Biochemist: The target is the GrdX protein from Synergistota: MSDVDSLGIVTNNPRMTADFAVVHGVVRLYGVEGSPLDVLTRAETLLQEGYRLVSAPLPPNIPLMRAPYRSLLVQRDVRRYDVAGLKALAKARERMETQRAIDASAGPGSDADFALIDEELLLRTLRDHKLGLALDAGGGEASR

The starting design is an antibody Fv: VH: EVTLKESGPALVKPTQTLTLTCTFSGFSELDLFSFFGWIRQPPGKALEWLANILYNNSKRYNPSLKNRLTISKDTSKNQVVLTMTNMDPVDTATYYCARLVGPYIKVWGQGTMVTVSS VL: DIQMTQSPSSLSASVGDRVTITCLASEDIEDFLAWYQQKPGKAPKLLIYAADKLQSGVPSRFSGSGSGTDYTLTISSLQPEDFATYYCQQHEPGHRTFGGGTKVEIK

The predicted pose of the binder on its target:
Amino acid sequence: MSDVDSLGIVTNNPRMTADFAVVHGVVRLYGVEGSPLDVLTRAETLLQEGYRLVSAPLPPNIPLMRAPYRSLLVQRDVRRYDVAGLKALAKARERMETQRAIDASAGPGSDADFALIDEELLLRTLRDHKLGLALDAGGGEASR
Amino acid sequence: EVTLKESGPALVKPTQTLTLTCTFSGFSELDLFSFFGWIRQPPGKALEWLANILYNNSKRYNPSLKNRLTISKDTSKNQVVLTMTNMDPVDTATYYCARLVGPYIKVWGQGTMVTVSS
Amino acid sequence: DIQMTQSPSSLSASVGDRVTITCLASEDIEDFLAWYQQKPGKAPKLLIYAADKLQSGVPSRFSGSGSGTDYTLTISSLQPEDFATYYCQQHEPGHRTFGGGTKVEIK
């Protein structure tokens, strides 16, 4: 299996383990100490170093913008520079910083619950990525 | 088109701190997410990477020199600044400012020669 | 830390010659490799990125090849403006390392 197009996870979520990565065909696991904002920073560094962003980096709602965990899917793409991914990361950072300045807490809920939600968002991203690959292999053109 | 120009002292005494400033101009849309860095080259020797700074202020340093280097950026002045402490004659080199697009250096400054001697 | 071993350190060649320059990485760098050309008194210039992609404006006589740890820059028919020093650079996530350079001189 070639490492040229390999998938990676950038995460501070303790549910993202080596076993999780192997089960889901993810070659690289980039653990981050700190907050979800530090996860964004690590993703920005990886995009500079030949990765593209597969995940949508903005969490889907305000409580998740304040949550303690974030996981982002990245893929090696040695042949192009993902400027769109960097723009999306910058916008997500600004929005998350704004919401966290208003209230540092995601509200009621356990860290374990937020870790599970983050995992489910990552798994949805993996499924959508695999569907996109299947459509491309069939000769279809992605509309987006 | 992006241009880069290095400025700073041409002569530094041993143990002094070197401060180099790179002024950049000619922004394009790609420059919003460009990285900047510094590379040096001693006379007749190979290129050596020193440091990079990302648009979000993330920094990377050459591990062999990390205790002596500081890189910073002042976006209001379009400047990237390198500081290198405890200069020694072996640090005599041409110092280049660089703009990276992705992992590769696409634009180099003209370079500035820094001589370290008594 | 990834070491880059570039060979030869110098070579002499005539206009029209085929020139080959090699870089060996101490570990698999997965095509995160670039080639730069530097003429005396001038800043380097990017020639090849992603091991084998030609930078815009670079003549087609330049080509890159290789994978894993072994990479090669080839100049198919040397021209007078090609007498320069050539550097490889790896940037596998972590930090950046240049090779020692190859000086291409007139025979």

How does it sit?

Structural biologist: All structures and outcomes here are computed, not measured, with each effect judged by comparing predicted interfaces. H: and L: mark the heavy and light chains, each numbered sequentially; target residues have no prefix.

H:F33 rests against the helical L86 and K87, and its backbone hydrogen-bonds to Y81, which H:V101 also touches. CDR-H2 meets the helix bearing E44, Q48 and E49. The light chain covers R76, V78 and R79, with L:E30 forming salt bridges to R28 and R76.

Biochemist: What does the framework mutation L:Y49A do?

Structural biologist: Predicted binding is essentially unchanged, so the start remains the working design. The tyrosine only grazes R79, and alanine makes no steady contact. The H:R60 salt bridge to E49 also goes, at no evident cost.

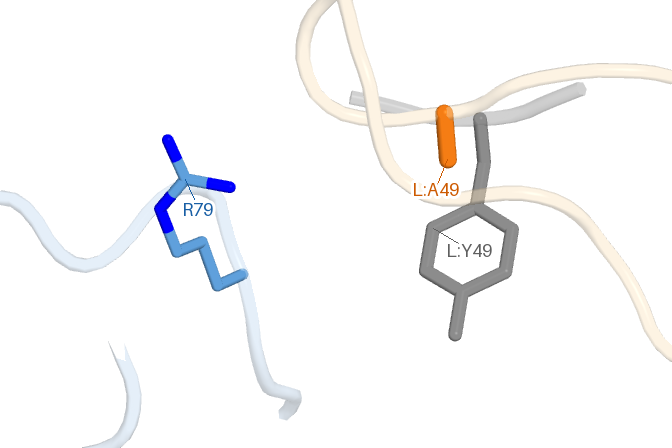
L:Y49A beside R79, with the old side chain gray, the new one orange and target residues blue. The close-ups each come from a single predicted structure, whose polar contacts are dashed; the text follows the consensus of the predictions, so the two can differ.

Biochemist: And H:Y104G, in CDR-H3?

Structural biologist: Computed binding goes up, and this becomes the working design. Tyrosine skims V78, whereas glycine skims E49. The pose shifts, and H:G102 gains a backbone-to-backbone hydrogen bond with Q48, though salt bridges to E49 and R76 are lost. Removing the ring may let the loop settle differently.

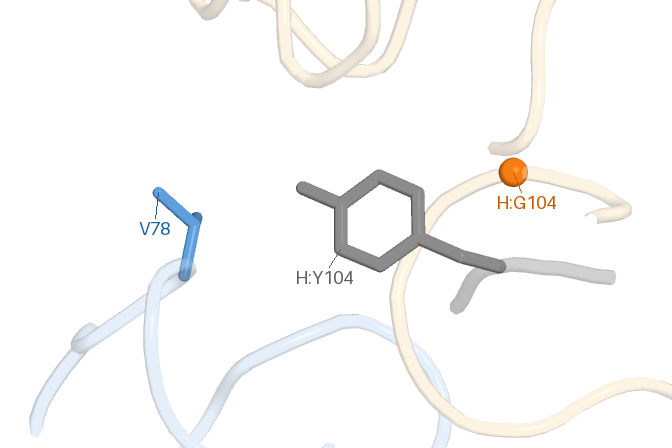
H:Y104G with target residue V78.

Biochemist: What about H:V101M with H:G102N, in the same loop?

Structural biologist: That candidate comes out far behind in the prediction. Valine lies against Y81 and glycine bonds to Q48, but the variant has no reliable placement to compare, and either mutation could be responsible.

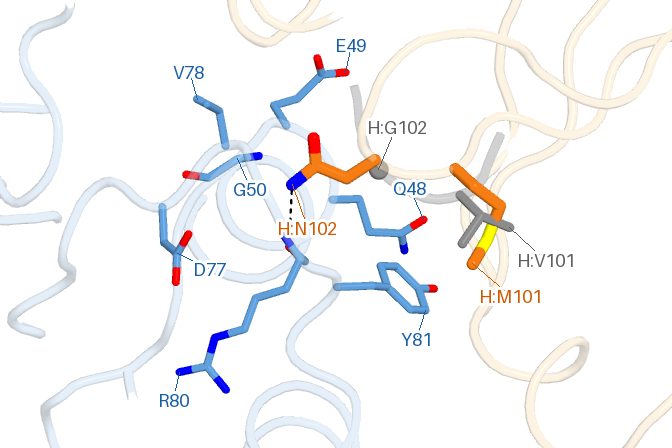
H:V101M and H:G102N near Q48, E49 and Y81.

Biochemist: How does H:S58T fare, in CDR-H2?

Structural biologist: Computed binding holds about level, so serine stays. Both side chains merely brush T41, leaving the extra methyl little to do.

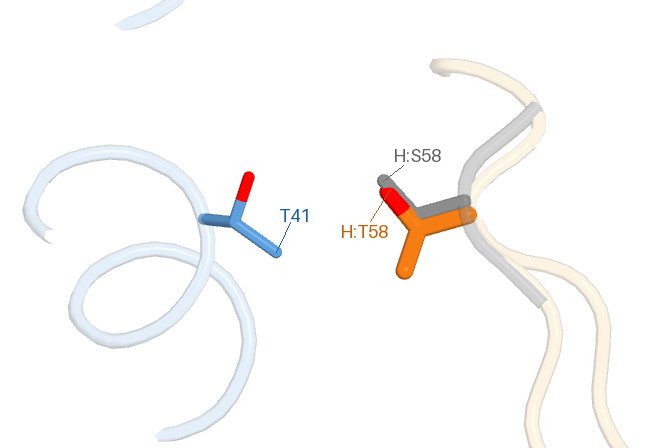
H:S58T beside T41.

Biochemist: And H:G102N alone?

Structural biologist: Predicted binding is sharply reduced, with no trustworthy pose. Glycine allows backbone angles that most residues resist, and this version of the loop may need them to reach Q48.

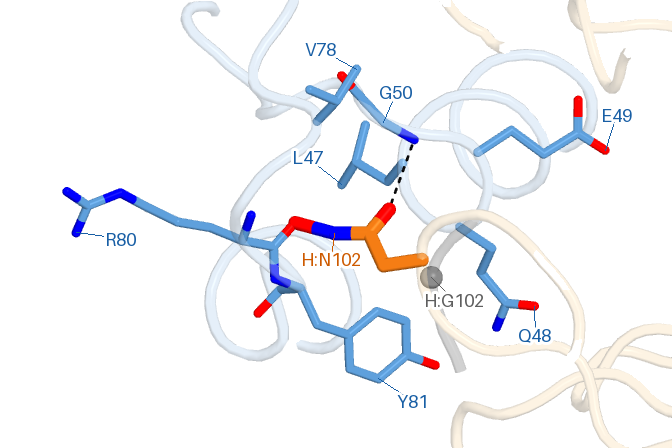
H:G102N among Q48, E49, G50 and Y81.

Biochemist: Suppose H:G102N comes with H:S34G, in CDR-H1?

Structural biologist: Computed binding again goes far down. Serine has only a glancing contact with Y81, and exchanging it for flexible glycine does not restore a dependable pose.

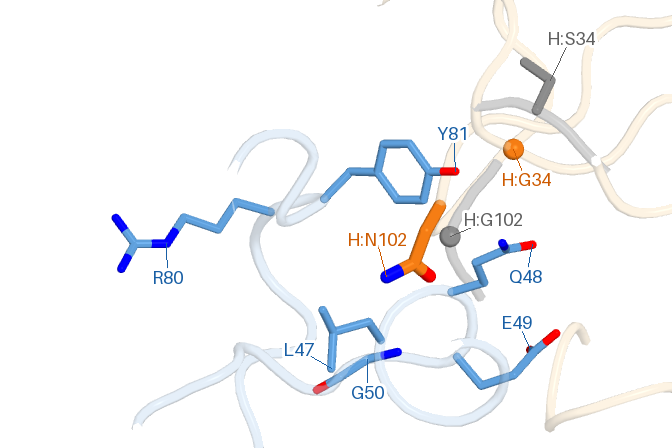
H:S34G and H:G102N near Q48, E49 and Y81.

Biochemist: What of H:P103Y and L:P93Y, one in each CDR3?

Structural biologist: The pair comes out ahead in the prediction and is carried forward. H:P103 contacts E49, G50 and V78, while L:P93 contacts T45, L46 and E49 and bonds to R42 through its backbone. With the tyrosines, the pose shifts: H:Y103 leans on Y81, and L:Y93 lightly touches E49 and R76. H:F33 gains V83, H:L54 gains Q48 and E49, and H:G102 loses its bond to Q48. Neither mutation can take sole credit.

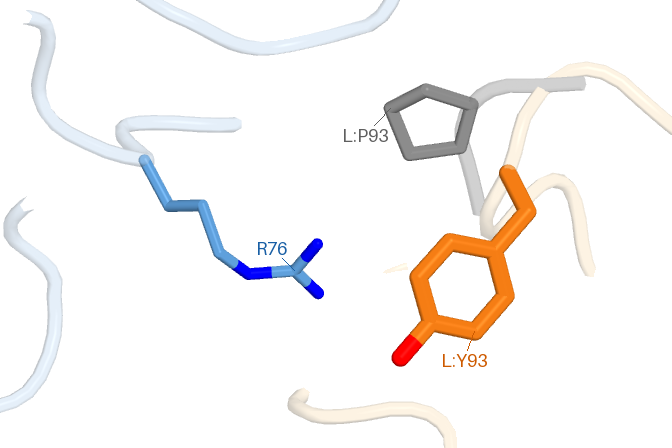
L:P93Y near R76, with the old binder laid onto the new pose.

Biochemist: And H:G102N with the reversion H:Y103P?

Structural biologist: Predicted binding is greatly reduced. The ring that meets Y81 is removed, asparagine again precedes proline, and the antibody cannot be placed with confidence.

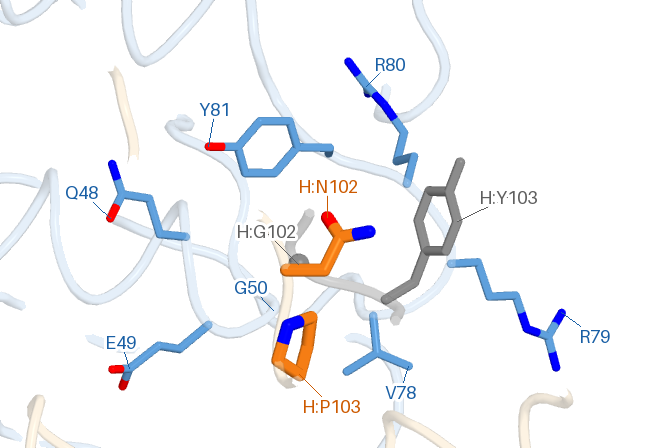
H:G102N and H:Y103P near Q48, E49 and Y81.

Biochemist: What about H:G102N with H:Y103 left in place?

Structural biologist: Predicted binding is improved, and the mutation joins the working design. Where glycine hardly reaches Q48 and Y81, asparagine nestles against E49, G50 and Y81. This candidate differs from the previous one only at heavy position 103, so the neighbor matters. Proline restricts the residue before it, which may explain why asparagine fits only beside the tyrosine.

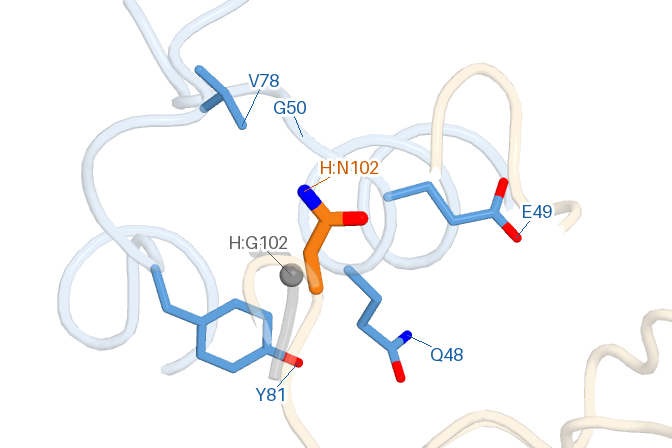
H:G102N with E49, G50 and Y81.

Biochemist: How about H:V101M by itself?

Structural biologist: It falls far behind in the prediction. Methionine keeps valine's contact with Y81; H:N56 loses a hydrogen bond to Q48, while H:N102 gains one to the R80 backbone. That exchange hardly explains so large a drop, but the site may need a compact side chain.

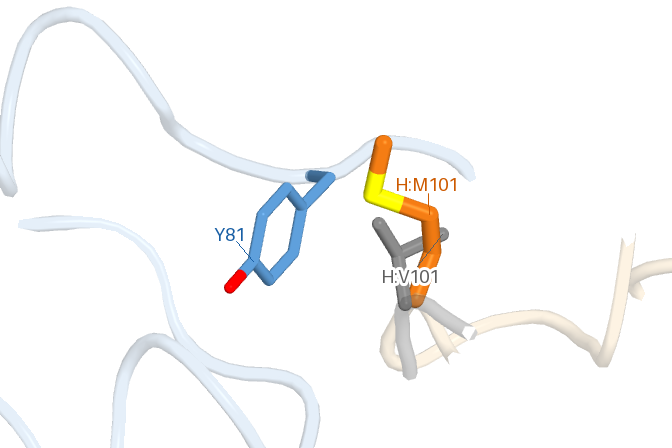
H:V101M beside Y81.

Biochemist: And H:V101F with L:D31M, in CDR-L1?

Structural biologist: Computed binding goes down steeply. Phenylalanine still meets Y81, with the same exchange of hydrogen bonds, and L:Y93 loses its packing against R76. L:D31 grazes V78, and methionine grazes V4 as well. Bulk at heavy position 101 is the likelier cause, though this pair does not isolate it.

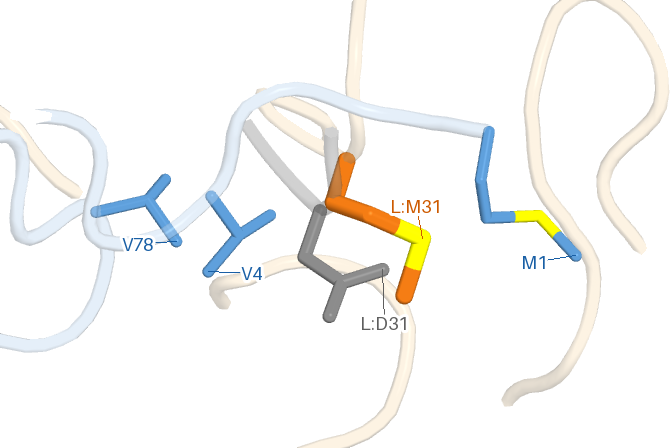
L:D31M near M1, V4 and V78.

Biochemist: What happens with H:L54R, in CDR-H2?

Structural biologist: Predicted binding is much reduced, and no convincing pose emerges. Leucine lies along T45, Q48 and E49. Despite the nearby glutamate, a long, charged arginine may fit poorly against this helix face.

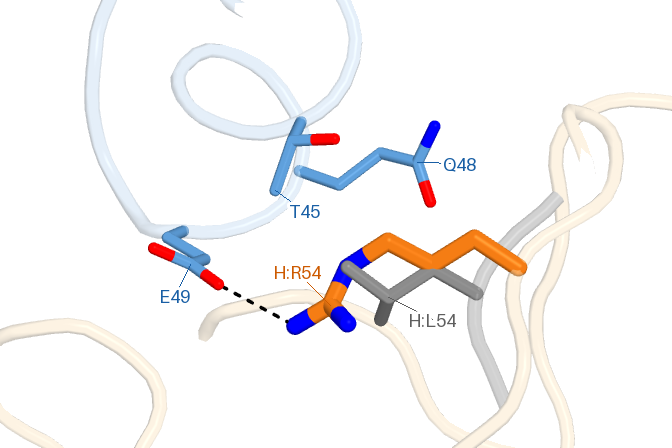
H:L54R with T45, Q48 and E49.

Biochemist: And H:F33W, in CDR-H1?

Structural biologist: This candidate comes out behind in the prediction. Tryptophan retains V83, L86, K87 and the backbone bond to Y81. Elsewhere, H:E29 and H:Y55 gain contacts, but H:L54 loses E49 and H:N56 its bond to Q48. The larger ring may nudge CDR-H2 out of place.

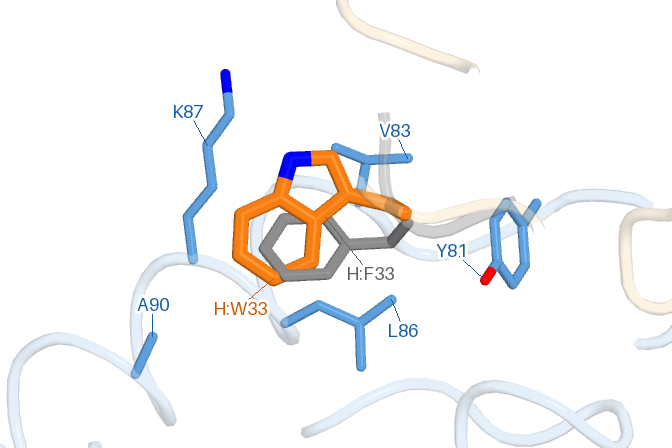
H:F33W among Y81, V83, L86 and K87.

Biochemist: What does H:L54D give?

Structural biologist: Computed binding goes far down, with the pose uncertain. Aspartate would bring negative charge toward E49. Since both charges fare badly, leucine's nonpolar surface is probably what matters.

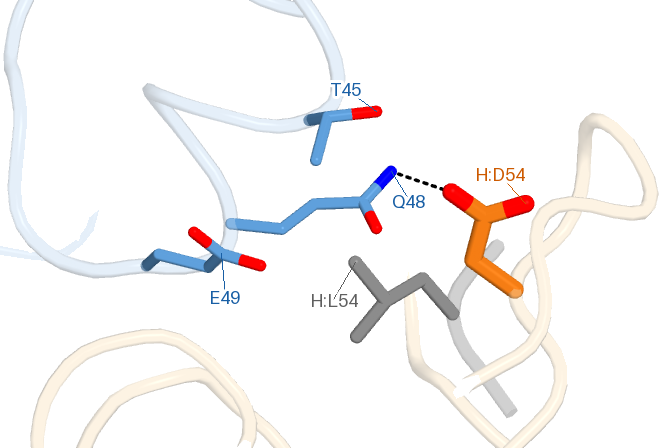
H:L54D beside T45, Q48 and E49.

Biochemist: And H:L54D together with H:Y103V?

Structural biologist: That also lands far behind in the prediction, without a reliable pose. Valine removes the aromatic ring beside Y81, but aspartate alone is already so costly that valine's effect is unreadable.

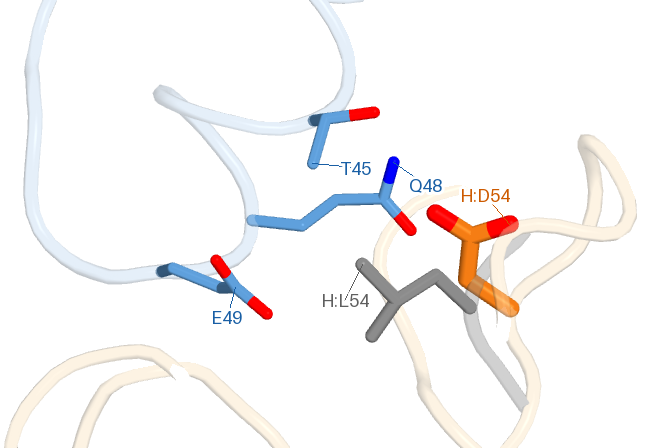
H:L54D near T45, Q48 and E49, with the variant laid onto the earlier design's pose.

Biochemist: How do H:S58T and L:D31L do together?

Structural biologist: Computed binding goes up, and both are kept. Threonine preserves the hydrogen bond serine now makes to T45 and adds packing there. Leucine trades aspartate's faint touch on V78 for a hydrophobic contact with V4. L:E30 also reaches V4, while losing its salt bridges to R28 and R76. H:S58T is neutral alone, but in an earlier pose, so either mutation may contribute.

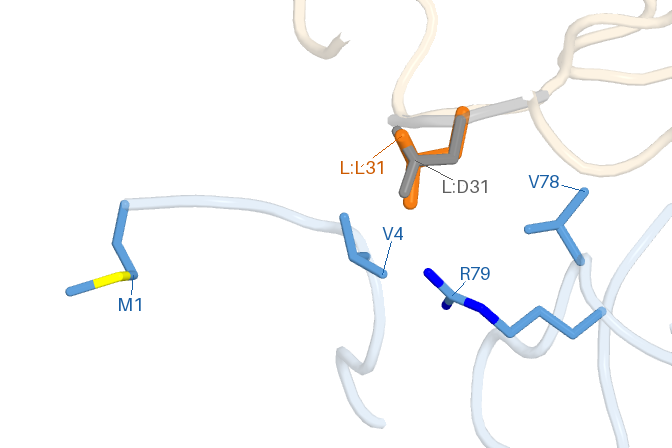
L:D31L with M1, V4, V78 and R79.

Biochemist: What about H:Y55Q in CDR-H2 with L:Y93N in CDR-L3?

Structural biologist: Predicted binding is reduced, so neither is kept. Glutamine maintains the backbone bond to Q48. L:Y93 by now hydrogen-bonds to D3, R28 and R76 and lies against both arginines, whereas the shorter asparagine makes no lasting contact. That loss is a plausible cause, although H:N56 also loses its bond to Q48 and the mutations are not separated.

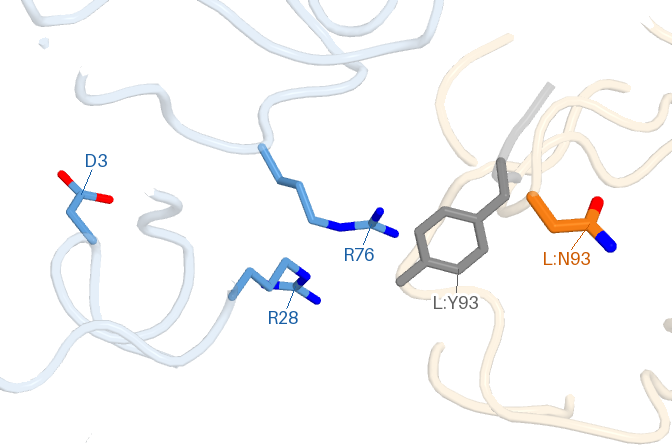
L:Y93N near D3, R28 and R76.

Biochemist: Which design ranks highest overall?

Structural biologist: The one carrying H:S58T, H:G102N, H:P103Y, H:Y104G, L:D31L and L:P93Y. It comes out far ahead of the start in the prediction, with a confidently modelled interface: VH: EVTLKESGPALVKPTQTLTLTCTFSGFSELDLFSFFGWIRQPPGKALEWLANILYNNTKRYNPSLKNRLTISKDTSKNQVVLTMTNMDPVDTATYYCARLVNYGIKVWGQGTMVTVSS VL: DIQMTQSPSSLSASVGDRVTITCLASEDIELFLAWYQQKPGKAPKLLIYAADKLQSGVPSRFSGSGSGTDYTLTISSLQPEDFATYYCQQHEYGHRTFGGGTKVEIK

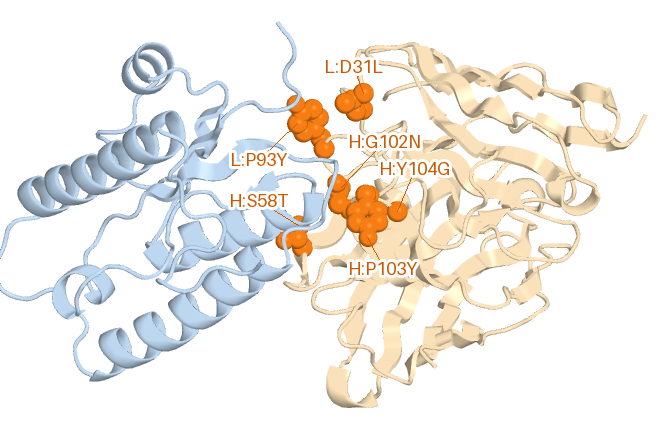
The final complex, with the target pale blue, the binder pale orange and side chains that differ from the start as orange spheres.

Biochemist: So what does this target want from a binder?

Structural biologist: The predictions favor surrounding Y81 with a compact H:V101, a polar H:N102 and an aromatic H:Y103, followed by a small H:G104. They prefer phenylalanine at H:F33 against V83, L86 and K87. Along the T45 to E49 helix, they favor nonpolar H:L54, with hydrogen bonds from H:N56 and H:T58. On the light chain, they lean toward hydrophobic L:L31 by V4 and the ring and hydroxyl of L:Y93 by D3, R28 and R76, though both rest on paired mutations.

In the heavy chain, they argue against either charge at 54, extra bulk at 33 or 101, and asparagine at 102 when proline follows it.